# Mutating a nanobody against a reactive intermediate/imine deaminase

Target, a reactive intermediate/imine deaminase from Microbacteriaceae: MTMKPLFTAEAPAPGGAYSQAMLAGDYIFTAGQVGLNPQTGETPADFREEVRQALANLRSVLAEGGADLNDVVRTMCLLTDIGNFAVFNEEYAAAFGEHRPARSTFGIALAGGFTVEIEAIAYTGGR

Starting binder, a 118-residue nanobody (VHH): QVQLVESGGGLVRPGGSLRLSCAASGSSFIINVMGWYRQAPGKQRELVARIDIDGRIDYADSVKGRFTISRDNAKNAVYLQMNSLKPEDTAVYYCNALSDAVGLLNYWGQGTQVTVSS

In silico complex, binder last:
């Protein structure tokens, strides 16, 4: 199995000792994506917009490995306030459409003032 | 607590050059990503250039070939050499640092004005 780190300027650059994603055979494993806009350097103040930005960053990292959201088989969704779940879920559902990856959603502390973080595993082997 | 201090801005004629400097203080670690964003009046802030600890560099299309970013890891400093300046480069330039030493942290300088005019 060949492993390759993925990098795109269309998602936040890694701030530490990690890759935006790892390609391993037919699988892509992404780092958690936060709502930082790589083009402006800013995070939206509105939670809904922060979720949209995190999903856009996830799309960008997946695209670097030749995948899109329809290839995602698992997500892990981290929220600092679980009371925001309904808004999060609306934006998540809109992004994935009729596709339903396996999902865990947690209430948990996040650094840096971010309120949402999303990581994913994608599979491209049946395409 | 990281603080970023920019310097080197000013007024310059079209075709001229400026060198921006930014140093981070209050950090006991080498910052992984440093860079420059700019904001012209009435415009959204935009990436100009960024450089990571391994030397990977990304430039905005509008500055490629004219601007050069570099860094000094020992000083946690980042530099932007701006050549062939145009009036369209007029903006406040902000130093930015991204570090994940204790979770992802995004730091901003106060900004330095660059004005390119006759």
């Amino acid at each position: 199995m060949t492993m390759k780190p993925l990098f795109t300027a269309e998602a936040p650059a890694p701030g530490g000792a990690y890759s935006q994603a790892m390609l391993a055979g037919d699988y892509i494993f992404t780092a958690g994506q936060v709502g930082l806009n790589p083009q402006t350097g800013e995070t939206p103040a509105d939670f809904r917009e922060e979720v949209r930005q995190a999903l856009a960053n996830l799309r960008s990292v997946l695209a670097e490995g030749g995948a899109d959201l329809n290839d995602v088989v698992r997500t892990m969704c981290l929220l600092t306030d679980i009371g925001n779940f309904a808004v999060f879920n609306e934006e998540y559902a809109a992004a994935f459409g009729e596709h339903r990856p396996a999902r865990s959603t947690f209430g948990i502390a996040l650094a840096g003032g971010f309120t949402v973080e999303i990581e994913a595993i994608a599979y491209t082997g049946g395409r | 607590q990281v603080q970023l201090v920019e310097s080197g801005g000013g007024l310059v004629r079209p075709g001229g050059s400026l060198r921006l400097s930014c140093a981070a203080s209050g950090s006991s670690f080498i910052i992984n990503v440093m860079g420059w964003y700019r904001q012209a009046p009435g415009k959204q802030r935009e990436l100009v250039a960024r450089i990571d600890i391994d030397g990977r560099i990304d430039y905005a299309d509008s500055v490629k070939g004219r601007f050069t970013i570099s860094r000094d890891n020992a000083k946690n400093a980042v530099y932007l050499q701006m050549n062939s300046l145009k009036p369209e480069d007029t903006a406040v330039y902000y130093c930015n640092a991204l570090s994940d030493a204790v979770g992802l942290l995004n730091y901003w300088g106060q900004g330095t004005q660059v004005t390119v005019s006759s």

The site lies in the target's loops. The binder's CDR1 and CDR2 meet the target stretch from Phe7 to Gly16, while its framework rests against target Pro38 to Glu42. CDR3 reaches both stretches and a third around target Phe114.

Structures are modelled, and each mutation's effect on binding is computed, not measured. Numbering runs sequentially along each chain and follows no antibody scheme. Each round mutates the best binder so far, called the parent.

## Round 1: R50T

Binder Arg50, in CDR2, hydrogen-bonds to the backbone of target Ala9 and Pro38. Would you keep the R50T variant or drop it?

Result: Drop it; predicted binding suffers. The variant cannot be placed reliably on the target, so its contacts are unknown. Threonine is probably too short to bridge the two loops, and nothing else changes to compensate.

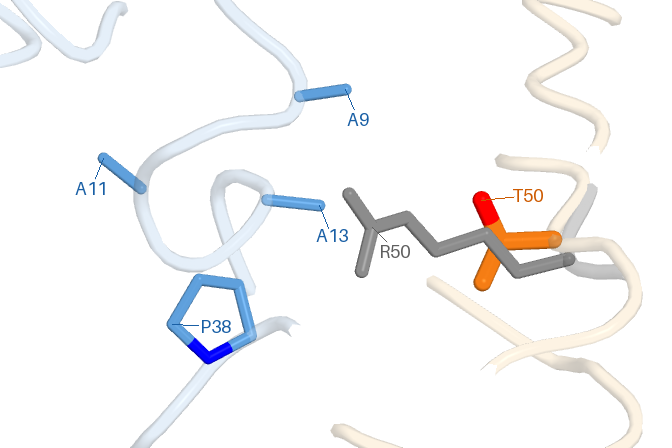
R50T, with the old side chain in gray, the new one in orange, and target Ala9, Ala11, Ala13 and Pro38 in blue. The close-ups each come from a single predicted structure, whose polar contacts are dashed; a bond that most other predictions lack is treated as absent in the text.

## Round 2: R50L, D58F and S99A

Binder Arg50 bridges two target loops, whereas Asp58 in CDR2 only grazes target Ala9, and Ser99 in CDR3 grazes target Gly15. True or false: together, R50L, D58F and S99A change binding very little.

Result: False; predicted binding improves, and this becomes the parent. Phe58 packs against target Ala9, Leu50 gives up both hydrogen bonds and brushes target Ala13, and Ala99 stays peripheral. Binder Asp100 gains contact with target Gly16 and loses Tyr18. An aromatic ring covering alanine's methyl group is a plausible benefit, but no mutation can be credited individually.

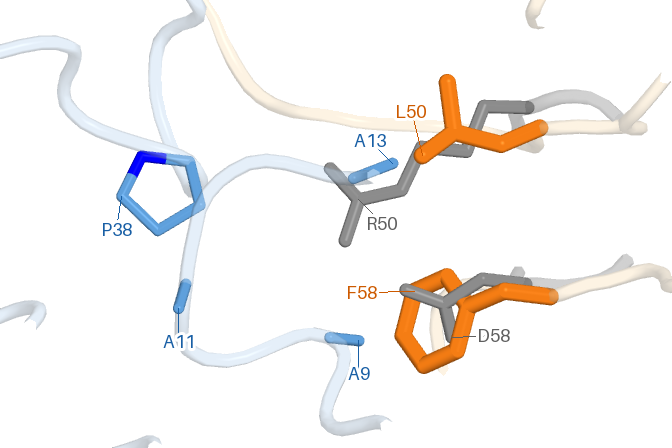
R50L and D58F with target Ala9, Ala11, Ala13 and Pro38.

## Round 3: N106R

Binder Asn106, in CDR3, hydrogen-bonds to the backbone of target Gly41. Is N106R likely to make the binder stickier?

Result: No, it is predicted to be less sticky, so the parent stays. Arginine keeps that bond, adds one to target Thr43 and lies against target Leu36. However, binder Asp100 loses its backbone bond to target Gly15, which may cost more than the new contacts supply.

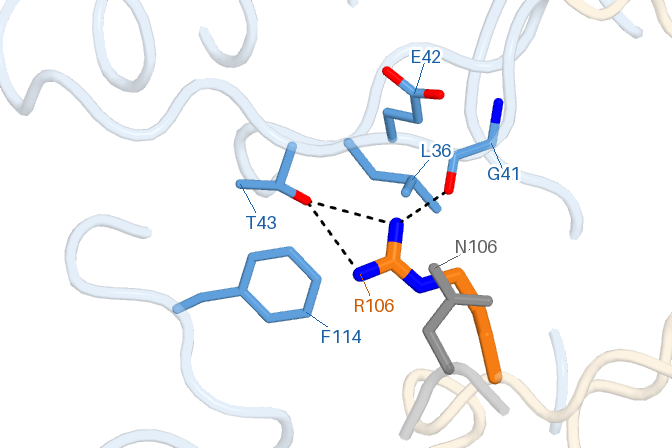
N106R with target Leu36, Gly41, Glu42, Thr43 and Phe114.

## Round 4: D100Y

Binder Asp100, in CDR3, bonds backbone to backbone with target Gly15 and rests on Gly16. What is your verdict on D100Y: tighter, looser or the same?

Result: Looser, by prediction, so Asp100 stays. Tyrosine preserves the bond and packs against target Gly15 and Tyr18 instead of Gly16. This glycine-rich loop exposes polar backbone and may suit a small polar neighbour better than a large ring.

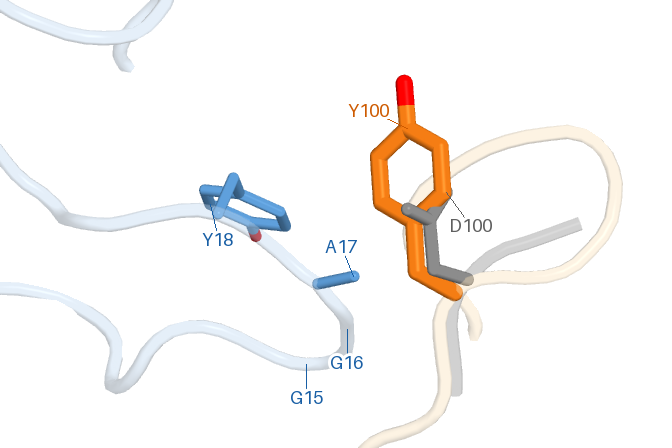
D100Y with target Gly15, Gly16, Ala17 and Tyr18.

## Round 5: L104H

Binder Leu104, in CDR3, sits against target Phe114. Would you keep L104H or drop it?

Result: Drop it; computed binding weakens. Histidine touches target Ala111 as well as Phe114, but binder Asp100 loses its packing against target Gly16. A polar imidazole may match the greasy phenyl ring less well than an aliphatic side chain does.

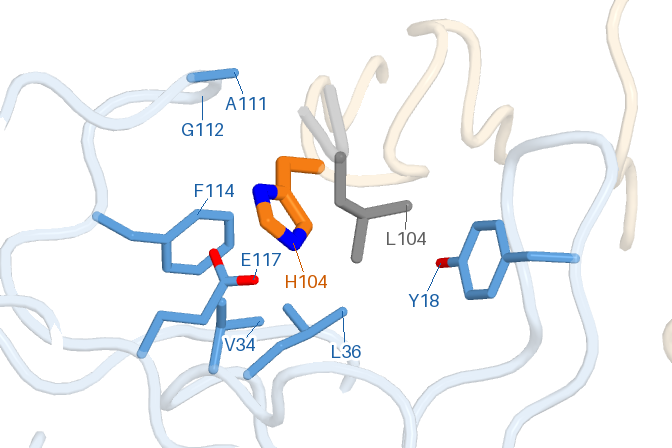
L104H with target Tyr18, Val34, Leu36, Ala111, Gly112, Phe114 and Glu117.

## Round 6: L50Q

Binder Leu50 makes only glancing contact with target Ala13. True or false: compared with the parent, L50Q changes binding very little.

Result: False; modelled binding improves, and Gln50 joins the parent. It too only brushes target Ala13, so the contacts do not explain the gain. An amide may be more comfortable than leucine where there is little target surface to bury.

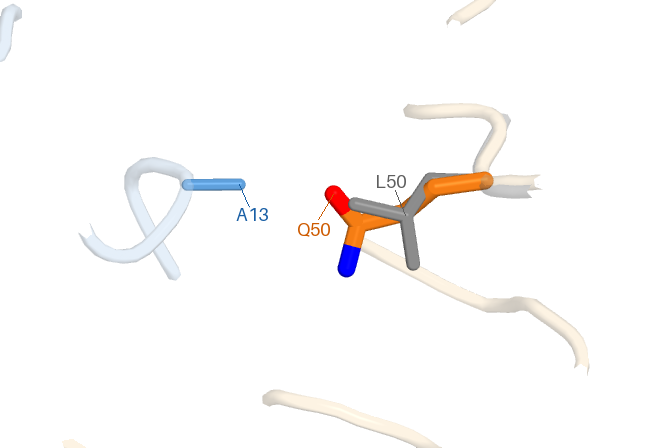
L50Q with target Ala13.

## Round 7: L104V

Binder Leu104 still leans on target Phe114, and valine is one carbon smaller. Is L104V likely to make the binder stickier?

Result: No, predicted binding is about unchanged, and the parent keeps leucine. Valine still reaches target Phe114. Binder Val102 gains packing with target Leu110 and a backbone bond to Ala111, while binder Asp100 gains packing with target Gly15. These additions bring no net benefit, but either aliphatic side chain seems to suit the ring.

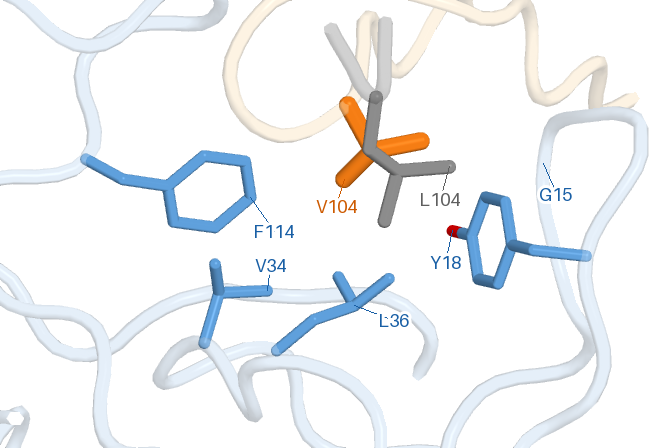
L104V with target Gly15, Tyr18, Val34, Leu36 and Phe114.

## Round 8: N32G, F58Y and L104E

Binder Asn32, in CDR1, hydrogen-bonds to the backbone of target Pro14 and lies along Gly15 and Gly16. Binder Phe58 and Leu104 cover target Ala9 and Phe114, respectively. With N32G, F58Y and L104E, is binding tighter, looser or the same?

Result: Looser in the model, so none is kept. Tyr58 holds the contact with target Ala9, but Gly32 loses the hydrogen bond, and both it and Glu104 merely skim the target. Binder Arg45 gains a bond to target Thr40's backbone and a salt bridge with Glu42. The losses at 32 and 104 are plausible causes, though neither is isolated.

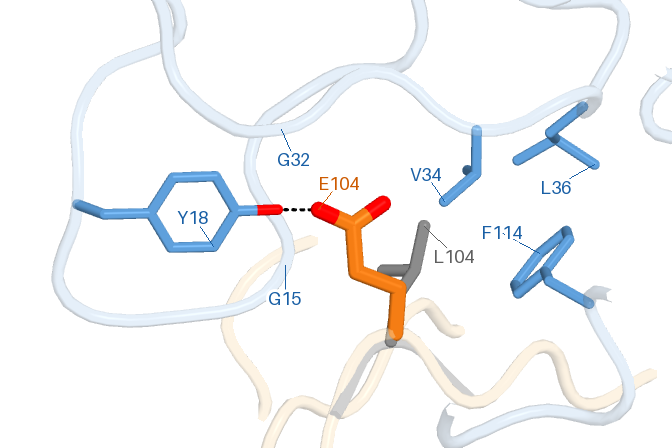
L104E with target Gly15, Tyr18, Gly32, Val34, Leu36 and Phe114.

## Round 9: R56S, F58W and G103D

In the binder's CDR2, Arg56 and Phe58 pack against target Phe7 and Ala9, respectively. Gly103, in CDR3, grazes target Ala111. Would you keep or drop a variant with R56S, F58W and G103D?

Result: Drop it; predicted binding suffers greatly. No dependable arrangement of the complex emerges. Lost packing at 56, crowding at 58 or a less flexible loop at 103 could each contribute.

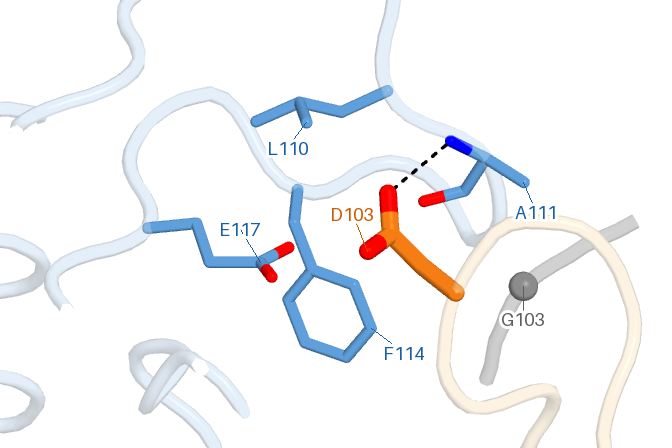
G103D with target Leu110, Ala111, Phe114 and Glu117.

## Round 10: F58D, D100E and L104I

Binder Phe58 contacts target Ala9, binder Asp100 meets target Gly15 and Gly16, and binder Leu104 touches target Phe114. True or false: F58D, D100E and L104I together change binding very little.

Result: False; computed binding deteriorates sharply, and the parent stands. The modelled complex is too uncertain to read contacts from. Replacing the ring at 58 with a charge is the largest chemical change, but the two conservative mutations cannot be cleared.

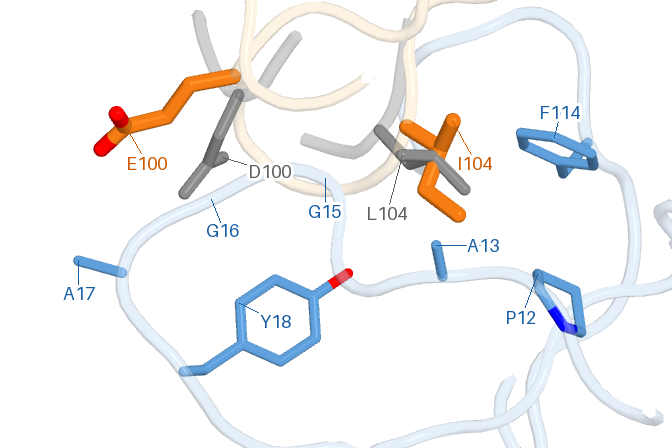
L104I and D100E with target Pro12, Ala13, Gly15, Gly16, Ala17, Tyr18 and Phe114.

## Round 11: N32K, A99L and D100F

Binder Asn32 and Asp100 hydrogen-bond to target Pro14 and Gly15, respectively, while binder Ala99 just reaches that glycine. Are N32K, A99L and D100F likely to make the binder stickier?

Result: No, it is predicted to be far less sticky, and all three are discarded. Lys32 keeps its packing but loses the bond, and Leu99 adds no contact. Phe100 keeps its bond and adds packing with target Gly15 and Tyr18, while binder Arg45 forms a salt bridge with target Glu42. The lost bond and three larger side chains beside one loop may share the blame.

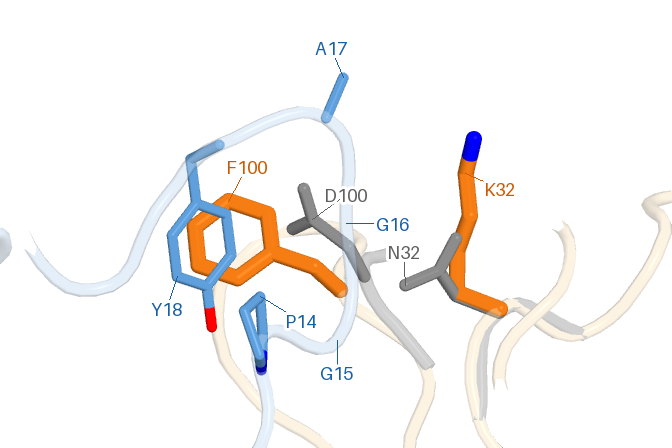
D100F and N32K with target Pro14, Gly15, Gly16, Ala17 and Tyr18.

## Round 12: D100L

Binder Asp100 bonds to target Gly15 and rests on Gly16. Leucine has a similar branching shape but no charge. What is your verdict on D100L: tighter, looser or the same?

Result: Looser, as computed, so aspartate remains. Leucine keeps both contacts and adds target Tyr18, so lost contacts cannot explain this. Together with D100Y, it suggests that aspartate's charge or compactness matters.

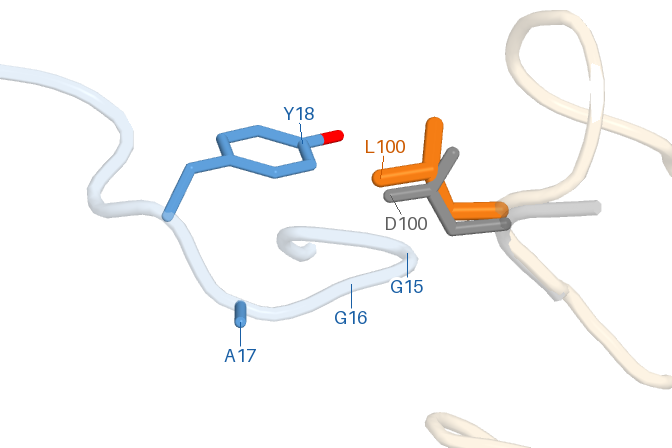
D100L with target Gly15, Gly16, Ala17 and Tyr18.

## Round 13: V102G

Binder Val102, in CDR3, packs against target Ala111. Would you keep V102G, which removes the side chain, or drop it?

Result: Keep it; predicted binding improves greatly, making this the parent. Glycine scarcely meets target Ala111, so the contacts do not account for the gain. It may relieve crowding or allow a backbone turn that branched valine resists.

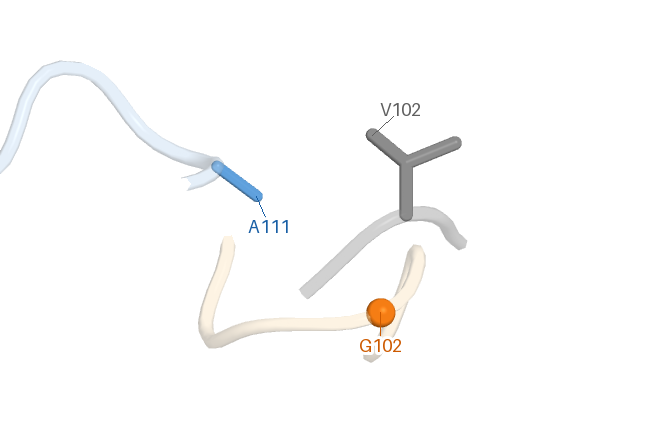
V102G with target Ala111.

## Round 14: G102R

Binder Gly102 lightly brushes target Ala111. True or false: compared with the parent, G102R changes binding very little.

Result: False; modelled binding deteriorates sharply, so glycine stays. Arginine also only grazes target Ala111, adding bulk and charge without finding a partner. This fits the idea that the loop benefits from glycine's small size or backbone freedom.

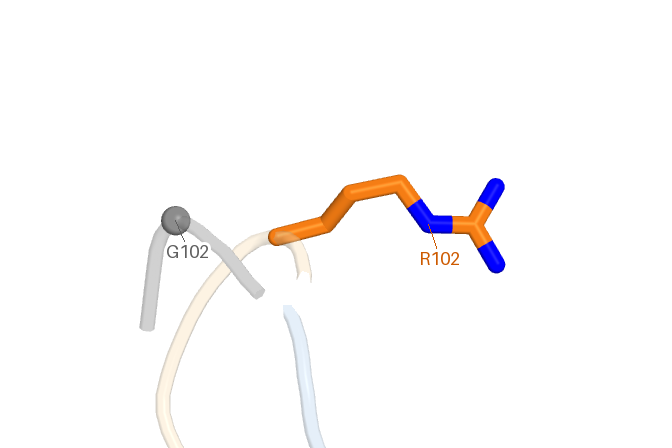
G102R, with no target residue near enough to draw.

## Round 15: A101W

Binder Ala101, in CDR3, makes marginal contact with target Ala111. Is A101W likely to make the binder stickier?

Result: No, binding is expected to stay about the same, and the parent keeps alanine. Tryptophan's contact with target Ala111 is also marginal, suggesting that its ring points away from the interface.

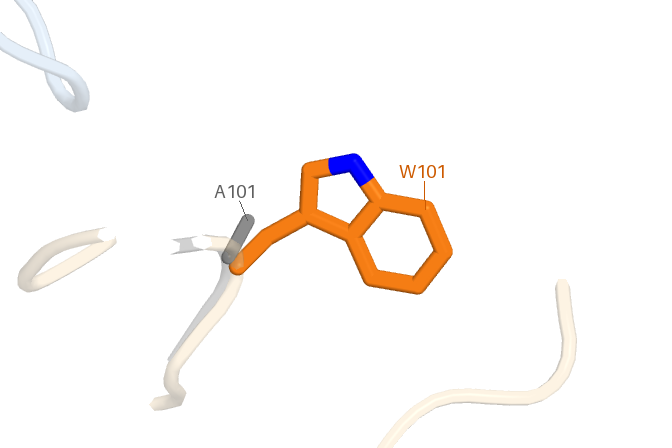
A101W, with no target residue near enough to draw.

## The final design

The best design comes from round 13 and carries R50Q, D58F, S99A and V102G. Its predicted binding is far better than the starting binder's, and its interface is modelled with confidence.

Final sequence: QVQLVESGGGLVRPGGSLRLSCAASGSSFIINVMGWYRQAPGKQRELVAQIDIDGRIFYADSVKGRFTISRDNAKNAVYLQMNSLKPEDTAVYYCNALADAGGLLNYWGQGTQVTVSS

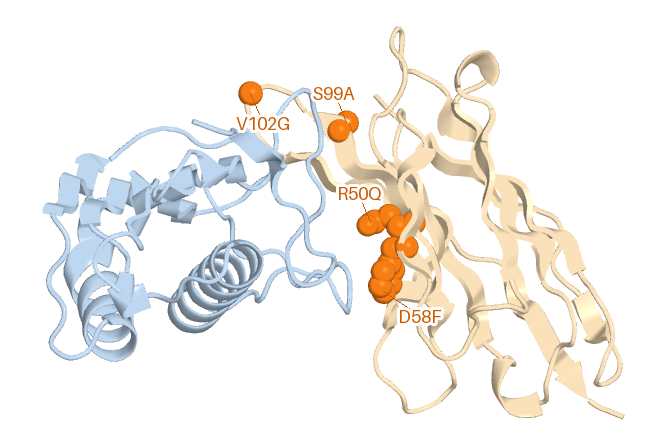
The whole final complex, with the target in pale blue, the binder in pale orange and side chains that differ from the start as orange spheres.

## What this target wants from a binder

The predictions favor hydrogen bonds to the target's loop backbone. Binder Asn32 bonds to target Pro14, binder Asp100 to target Gly15, and binder Asn106 to target Gly41. Compact polar residues appear to suit these positions, although 32 is never mutated alone. Framework Tyr37, Gln44, Leu47 and Trp108 hold target Pro38 to Gly41, with alternatives untested.

For packing, the predictions favor aliphatic leucine or valine at binder 104, against target Phe114. Binder Arg56 and Phe58 cover target Phe7 and Ala9, though their support comes only from combined mutations. Binder Val33 and Leu98 supply nonpolar contact with target Ala13. Glutamine at binder 50 and especially glycine at 102 are favored despite hardly touching the target.

The predictions argue against large hydrophobic residues at binder 100, histidine and perhaps glutamate at 104, arginine at 106, and bulk at 102. At this site, extra contacts alone are a poor guide to predicted binding.